# Side-chain preferences of a minibinder against a Halonotius PadR regulator

The binder covered a mixed surface on a PadR family transcriptional regulator from Halonotius. Helices supplied a patch of leucine, proline and tyrosine, and the neighbouring loops and strands added charged side chains and exposed backbone groups.

Target sequence: MNDLSAFQRDLLFVVVSLDDPYGLGIKSELEAYQDREINPGQLYPNLNELAERGYLDKQQQDKRTNRYVPTEKTRRELATRRQWEAERLDEQTPEAIAQ

Starting binder, 80 residues: QSSSEDILLSREEFERAEEAFEKAESGEELKPVAEFFARRVRLPKIRRHLEVFLEARRLSDELLSAFLKDVIFHIERELQ

A model of the two together, with the target as the first chain:
């Protein structure tokens, strides 16, 4: 996860949260979070890169769209990141600093 | 009903465009399919991005195909 951009990390959190992680579904959810339009030319190359790096398993079916299923690597690394973020936020409280 | 008014397609029209997508073997054959959806889908985000693909020749045929698959999948769900 240290080798990922902020955009790619946000993509992984979105993908893990979706029951049906296809490209437009991922795009729509991330746009709602970031309150901006996301260009397909930014979206799809990053999803493909995440798949190449072992974060996503890109699944294809006949006429159905591609699905981007999170791997165990992704689930493990996001859980570690979430814990790291929580620890930093607790350390930033004024009460913690005063001690 | 803002969402149903954003996609102005009959099922027959959609099925013809879907067939054309499946038969396309190149980006040149995908371009008419992208134009068809761009003219009939009122969702500004989807239409805007399709028009960008038609005008920008720097994106691979693979990226255009992946985006069109997602558009078709989305439209099919809206027509149900």
């Amino acid at each position: 996860m240290n080798d990922l951009s902020a955009f790619q990390r946000d993509l992984l959190f979105v993908v893990v949260s979706l029951d049906d992680p296809y490209g437009l579904g991922i795009k729509s959810e991330l746009e709602a979070y970031q309150d901006r339009e996301i260009n397909p030319g930014q979206l799809y190359p990053n999803l493909n890169e995440l798949a190449e790096r072992g974060y996503l398993d890109k699944q294809q079916q006949d006429k159905r769209t591609n699905r981007y299923v999170p791997t165990e690597k992704t689930r493990r690394e996001l859980a570690t990141r979430r814990q790291w973020e929580a620890e930093r936020l607790d350390e930033q409280t004024p009460e913690a600093i005063a001690q | 009903q803002s969402s149903s008014e954003d996609i102005l397609l009959s099922r027959e029209e959609f099925e013809r465009a879907e067939e054309a997508f499946e038969k396309a073997e190149s980006g040149e054959e995908l371009k008419p399919v992208a134009e068809f959806f761009a003219r009939r889908v009122r969702l500004p985000k989807i239409r805007r991005h399709l028009e960008v693909f038609l005008e920008a020749r720097r994106l691979s045929d693979e990226l255009l195909s992946a985006f069109l698959k997602d558009v078709i999948f989305h439209i099919e769900r809206e027509l149900q």

At the start, binder helix 4 laid L63, A66, F67, D70 and F73 across target Y22, G23, L24, P40, Y44, P45 and T65. From helix 3, binder H49 met target K27 and P40, binder F53 also touched P40, and binder K45 paired with target E31.

All structures and binding effects described here were predicted by computation, and none was measured in a laboratory. Each mutant was made from the running best and compared with it, and substitutions always refer to the binder.

## 1. A66D

A66D was predicted to be neutral. The helix 4 alanine had rested against target Y44. Aspartate kept that contact and added a salt bridge to target K58 and a hydrogen bond to target N66, while binder E62 also paired with that lysine. The cost of stripping water from charged groups may have offset these gains, and the starting design remained the running best.

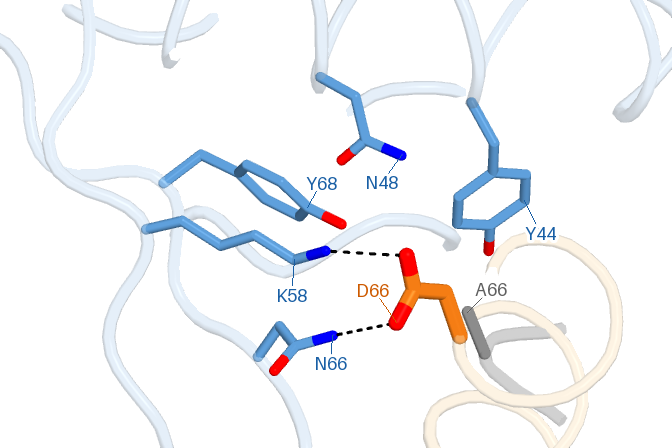
A66D beside target Y44, K58 and N66, with the old side chain in gray, the new one in orange and target residues in blue. Each close-up shows one of several predicted models, with close polar atoms joined by dashes; the text counts only contacts that most of the models share.

## 2. K69R

K69R performed about as well as the running best in silico and was not kept. The lysine, on helix 4, had only grazed target R64, T65 and N66. Arginine preserved the positive charge, but the mutant could not be placed reliably, so its contacts were unknown.

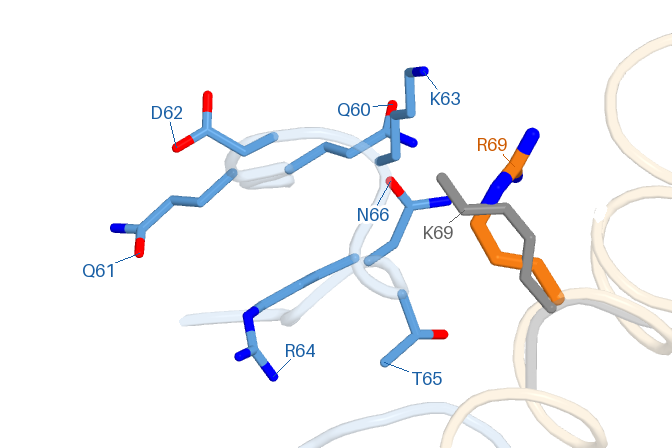
K69R near the target loop from Q60 to N66.

## 3. H49Y+F73L

H49Y+F73L was predicted to bind worse and was dropped. Binder H49 on helix 3 had lain against target K27 and P40, and binder F73 on helix 4 against target Y22 and T65. No dependable pose emerged for the mutant. A larger ring at 49 or the loss of a ring at 73 could have spoiled the fit, but neither was tested alone.

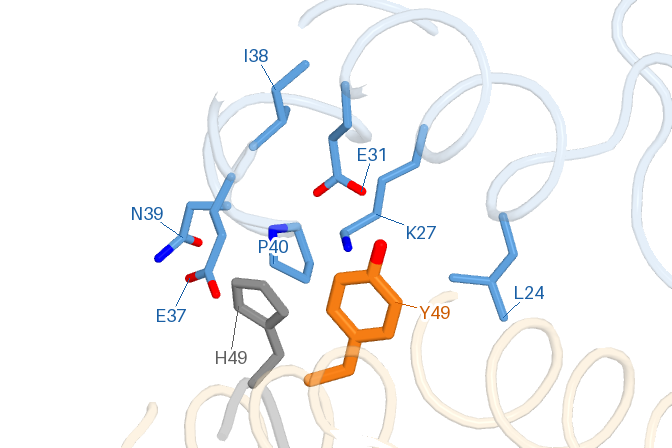
H49Y, overlaid on the earlier design's pose, near target L24, K27 and P40.

## 4. K69P

K69P was expected neither to help nor to hurt. Like lysine, proline only brushed the target loop around R64, but the binder shifted. Binder R47 paired with target E37, R48 reached target P40, and H49 hydrogen-bonded to target Y44, while binder F53 left target P40 and D70 left target G23. Proline tends to distort helices, and here the gains and losses may have cancelled. The running best kept its lysine.

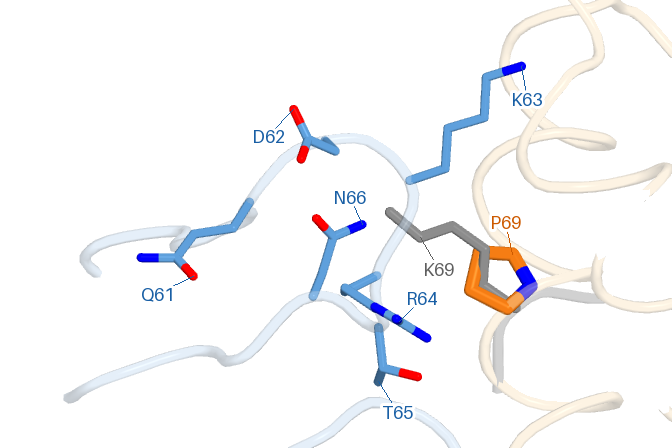
K69P beside target K63, R64 and T65.

## 5. D70H

D70H was predicted to be deleterious. The helix 4 aspartate had packed among target Y22, G23, L24 and Y44, hydrogen-bonding to the backbone of G23 and L24 and to target Y44 and T65. A compact carboxylate suits such a cluster of hydrogen-bond donors, and a histidine ring probably could not satisfy them together. The mutant had no trustworthy pose and was discarded.

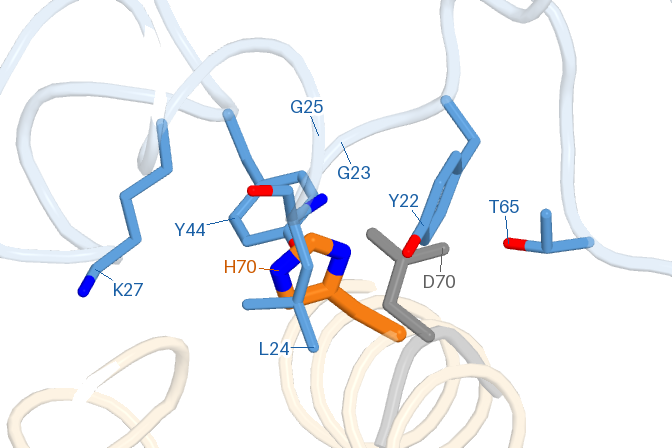
D70H, overlaid on the earlier design's pose, among target G23, L24, Y44 and T65.

## 6. D70L

D70L underperformed in silico, and its placement was also uncertain. Leucine is branched like aspartate, but its side chain cannot accept hydrogen bonds from the target backbone or hydroxyl groups. Together with D70H, this suggested that the site needed the carboxylate's chemistry as well as its shape. Binder D70 stayed.

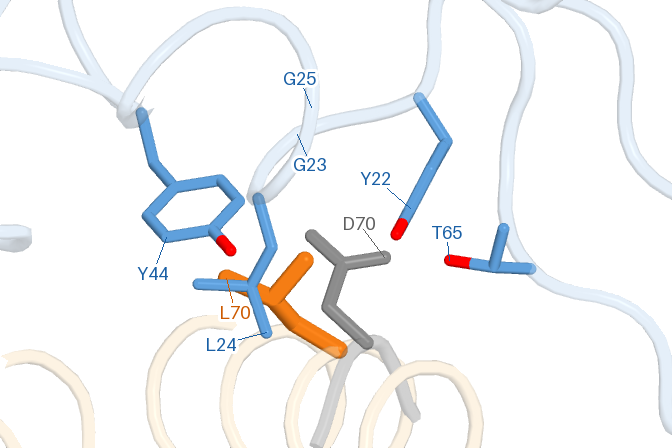
D70L, overlaid on the earlier design's pose, near target Y22, G23, L24 and Y44.

## 7. V52Q

V52Q was predicted to bind far better. The helix 3 valine had made no lasting contact with the target. Glutamine hydrogen-bonded to target K27, E37 and the backbone of I38, and packed against E37 and P40. Its extra reach and an amide that both donates and accepts hydrogen bonds probably suited this patch of mixed charge.

Elsewhere, binder H49 gained target L24 and binder L59 gained target P40 and G41. Binder F53 left target P40, and D70 lost its packing against target G23 and its bond to the L24 backbone. This mutant became the running best.

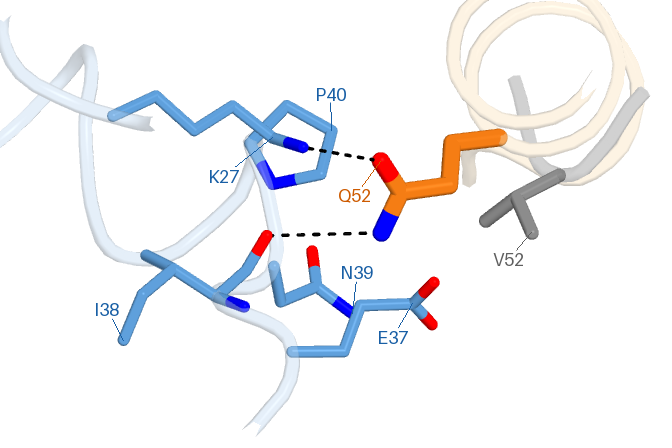
V52Q, with the old binder overlaid on the new pose, near target K27, E37, I38 and P40.

## 8. Q52Y+A66M

Q52Y+A66M was expected to hurt greatly and was rejected. Tyrosine lost the glutamine's hydrogen bonds and only skimmed target N39. Methionine packed against target Y44 and N48, where alanine had lightly touched Y44. Among other rearrangements, binder F53 returned to target P40 and binder K69 lost a bond to the target R64 backbone. Losing the amide was a plausible cause, although methionine may have contributed.

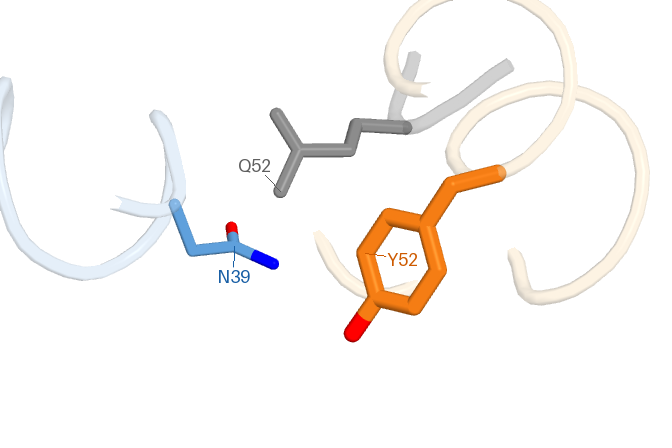
Q52Y, with the old binder overlaid on the new pose, beside target N39.

## 9. Q52K

With Q52K, the design was predicted to bind worse. Lysine formed a salt bridge with target E37 and still touched target P40, but lacked the bonds to target K27 and the I38 backbone. Binder H49 also lost K27. A positive side chain that only donates hydrogen bonds probably made a poor neighbour for that target lysine, and glutamine was retained.

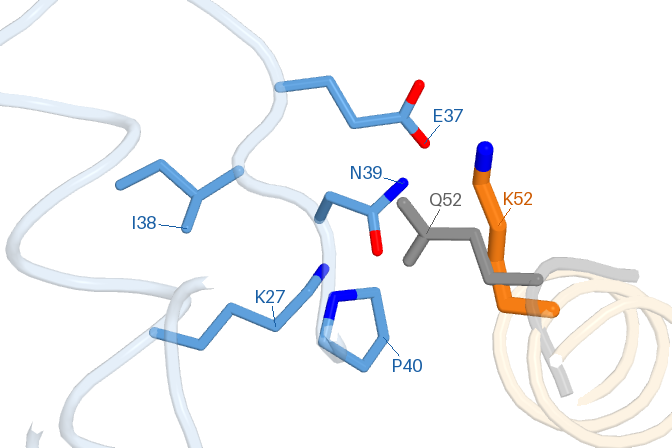
Q52K near target K27, E37 and P40.

## 10. K45H+L63A

K45H+L63A underperformed the running best in silico and was set aside. On helix 3, histidine lost the lysine's hydrogen bond to target S28 and found no stable partner. On helix 4, leucine had covered target Y44 and P45, whereas alanine scarcely reached Y44, and binder L59 also left P45. Either the missing bond or the thinner hydrophobic packing could have been responsible.

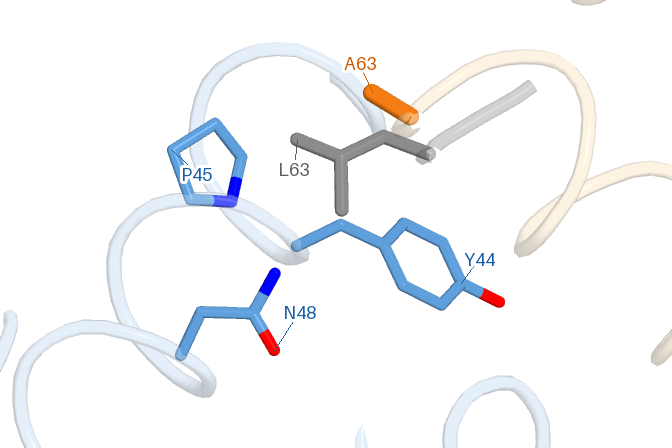
L63A opposite target Y44, P45 and N48.

## 11. A66D

A66D, now in the V52Q background, was predicted to be beneficial and joined the running best. Alanine had made only glancing contact with target Y44. Aspartate packed against that ring, formed a salt bridge with target K58 and hydrogen-bonded to target N66. Binder E62 also paired with target K58 and binder L63 reached target N48, while binder L59 left target P40.

The aspartate had made the same contacts in mutant 1 without benefit, so those contacts alone did not explain the difference. Its value apparently depended on the rest of the interface.

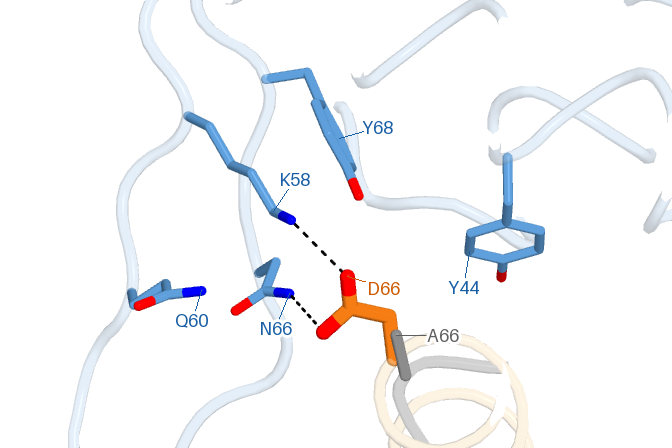
A66D with target Y44, K58, N66 and Y68.

## 12. F67R

F67R was predicted to be strongly deleterious and was not carried forward. The helix 4 phenylalanine had nestled among target L24, P40 and Y44. The mutant yielded no reliable pose, but burying a charge against this largely nonpolar patch would probably have been costly.

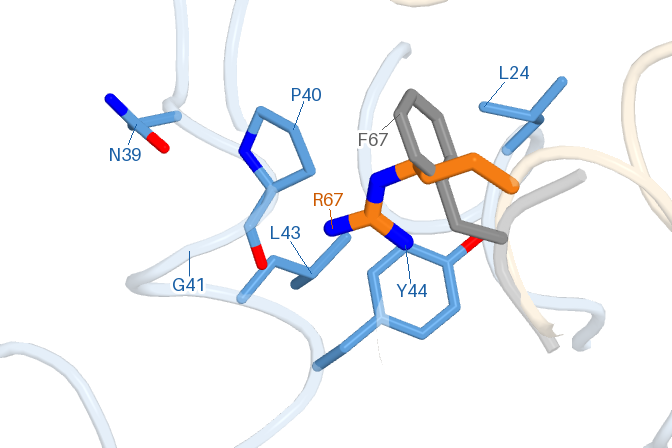
F67R, overlaid on the earlier design's pose, among target L24, P40 and Y44.

## 13. F67L+K69L

F67L+K69L underperformed by a wide margin in silico and was dropped. Binder L67 touched target P40 and Y44 but no longer reached L24. Binder K69 had packed against target R64 and T65 and bonded to the R64 backbone, whereas leucine kept only T65. Binder K45 and H49 also lost hydrogen bonds, although D70 regained one. The earlier tolerance at position 69 pointed toward F67L as the cause, but that tolerance came from a different background.

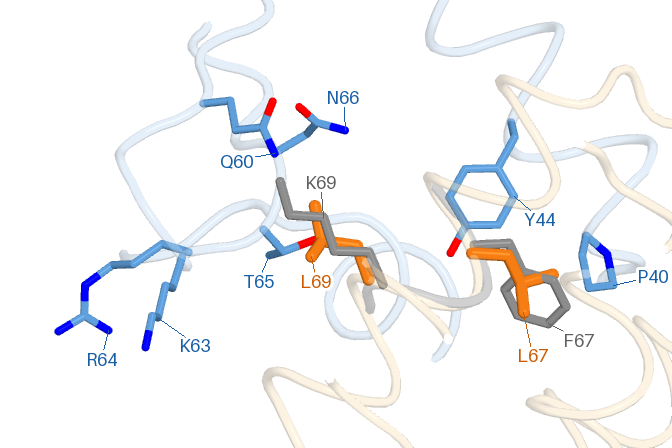
F67L+K69L near target P40, Y44, R64 and T65.

## 14. F67W

F67W was predicted to bind far worse. Tryptophan retained target P40 and Y44 but lost target L24, despite being larger than phenylalanine. This single substitution suggested that aromatic character was not enough, and that the patch selected for a ring of the size and shape needed to span it. The running best was unchanged.

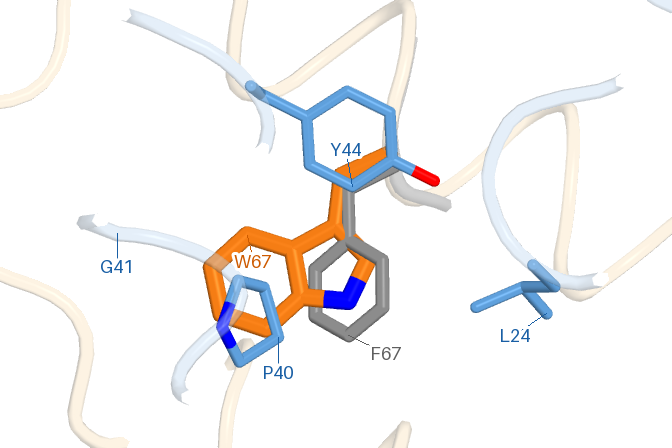
F67W among target L24, P40, G41 and Y44.

## 15. Q52M+F67E

Q52M+F67E was expected to hurt severely and was discarded. Methionine lay against target N39 and P40 without the glutamine's bonds to target K27 and the I38 backbone. Glutamate kept only target Y44 of the phenylalanine's partners. Binder H74 gained a bond to target Y22, while binder K45 and H49 lost theirs to target S28 and K27. Both substitutions plausibly mismatched their sites, one removing polarity and the other adding charge, but their effects could not be separated.

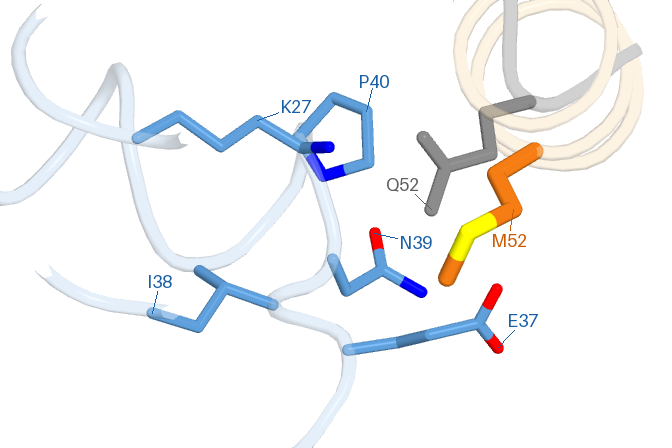
Q52M near target K27, I38, N39 and P40.

## 16. R58S+H74E

R58S+H74E outperformed the running best in silico and replaced it. Binder R58, in a loop, had no persistent target contact, and serine only brushed target G41. On helix 4, histidine had grazed target L24, whereas glutamate packed against target Y22 and L24 and hydrogen-bonded to Y22.

Binder D70 recovered its bond to the target L24 backbone, although binder H49 lost target K27 and Q52 lost its bond to the target I38 backbone. The glutamate offered the more visible explanation, since a carboxylate pairs well with a tyrosine hydroxyl, but neither substitution was isolated.

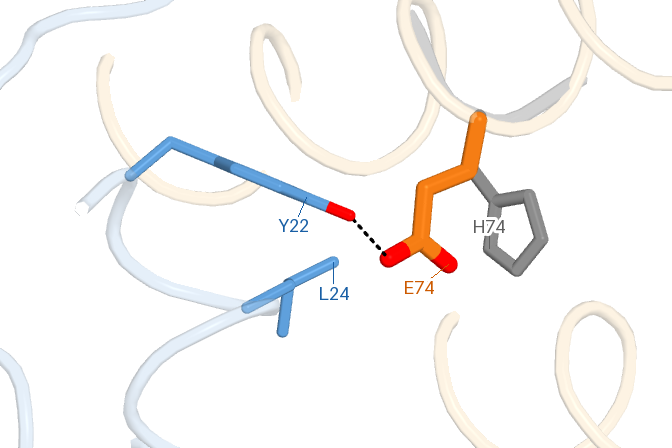
H74E beside target Y22 and L24.

## 17. R48K+D66W

R48K+D66W was predicted to be deleterious and was not kept. On helix 3, lysine preserved the arginine's salt bridge to target E37 but lost its packing there. Tryptophan spread over target Y44, N48, K58 and Y68, giving up the aspartate's salt bridge to K58 and hydrogen bond to target N66. Broader contact may have been a poor exchange for those polar bonds, though R48K could have shared the blame.

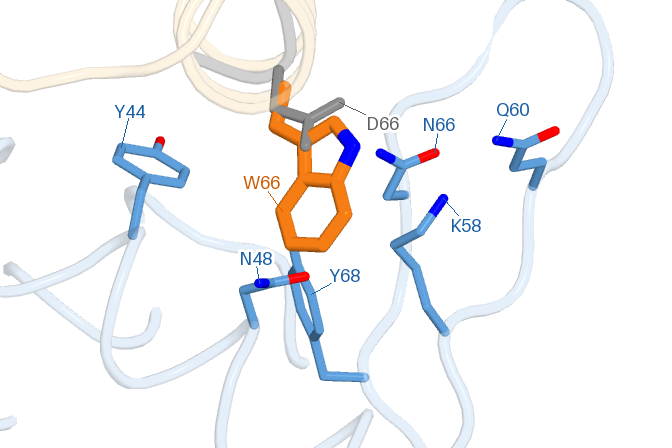
D66W against target Y44, N48, K58 and Y68.

## The overall best design

Mutant 16, carrying V52Q+R58S+A66D+H74E, was the overall best. It was predicted to bind far better than the start, and its interface was modelled with confidence.

Final sequence: QSSSEDILLSREEFERAEEAFEKAESGEELKPVAEFFARRVRLPKIRRHLEQFLEARSLSDELLSDFLKDVIFEIERELQ

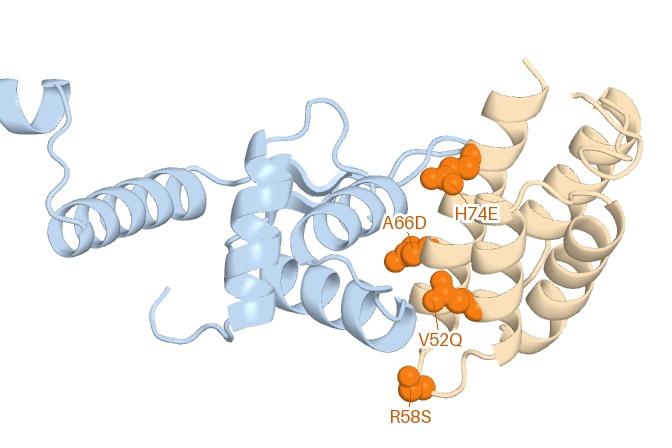
The final complex, with the target in pale blue, the binder in pale orange and side chains that differ from the start as orange spheres.

## What this target wanted from a binder

The predictions favored a closely fitted hydrophobic centre, with binder F67 spanning target L24, P40 and Y44. Binder L63 and F73 extended the packing, although each was changed only alongside another substitution.

Around that centre, they favored matched polar groups on the binder: aspartate at 70 for the target G23 and L24 backbone, glutamine at 52 beside target K27 and, once that glutamine was present, aspartate at 66 facing target K58 and N66. Glutamate at 74 against target Y22 was favored together with serine at 58.

The predictions argued against replacing binder F67 with a charged or bulkier residue, and probably a smaller one. They also disfavored histidine or leucine at 70, and trading the glutamine's hydrogen bonds at 52 for a lysine salt bridge.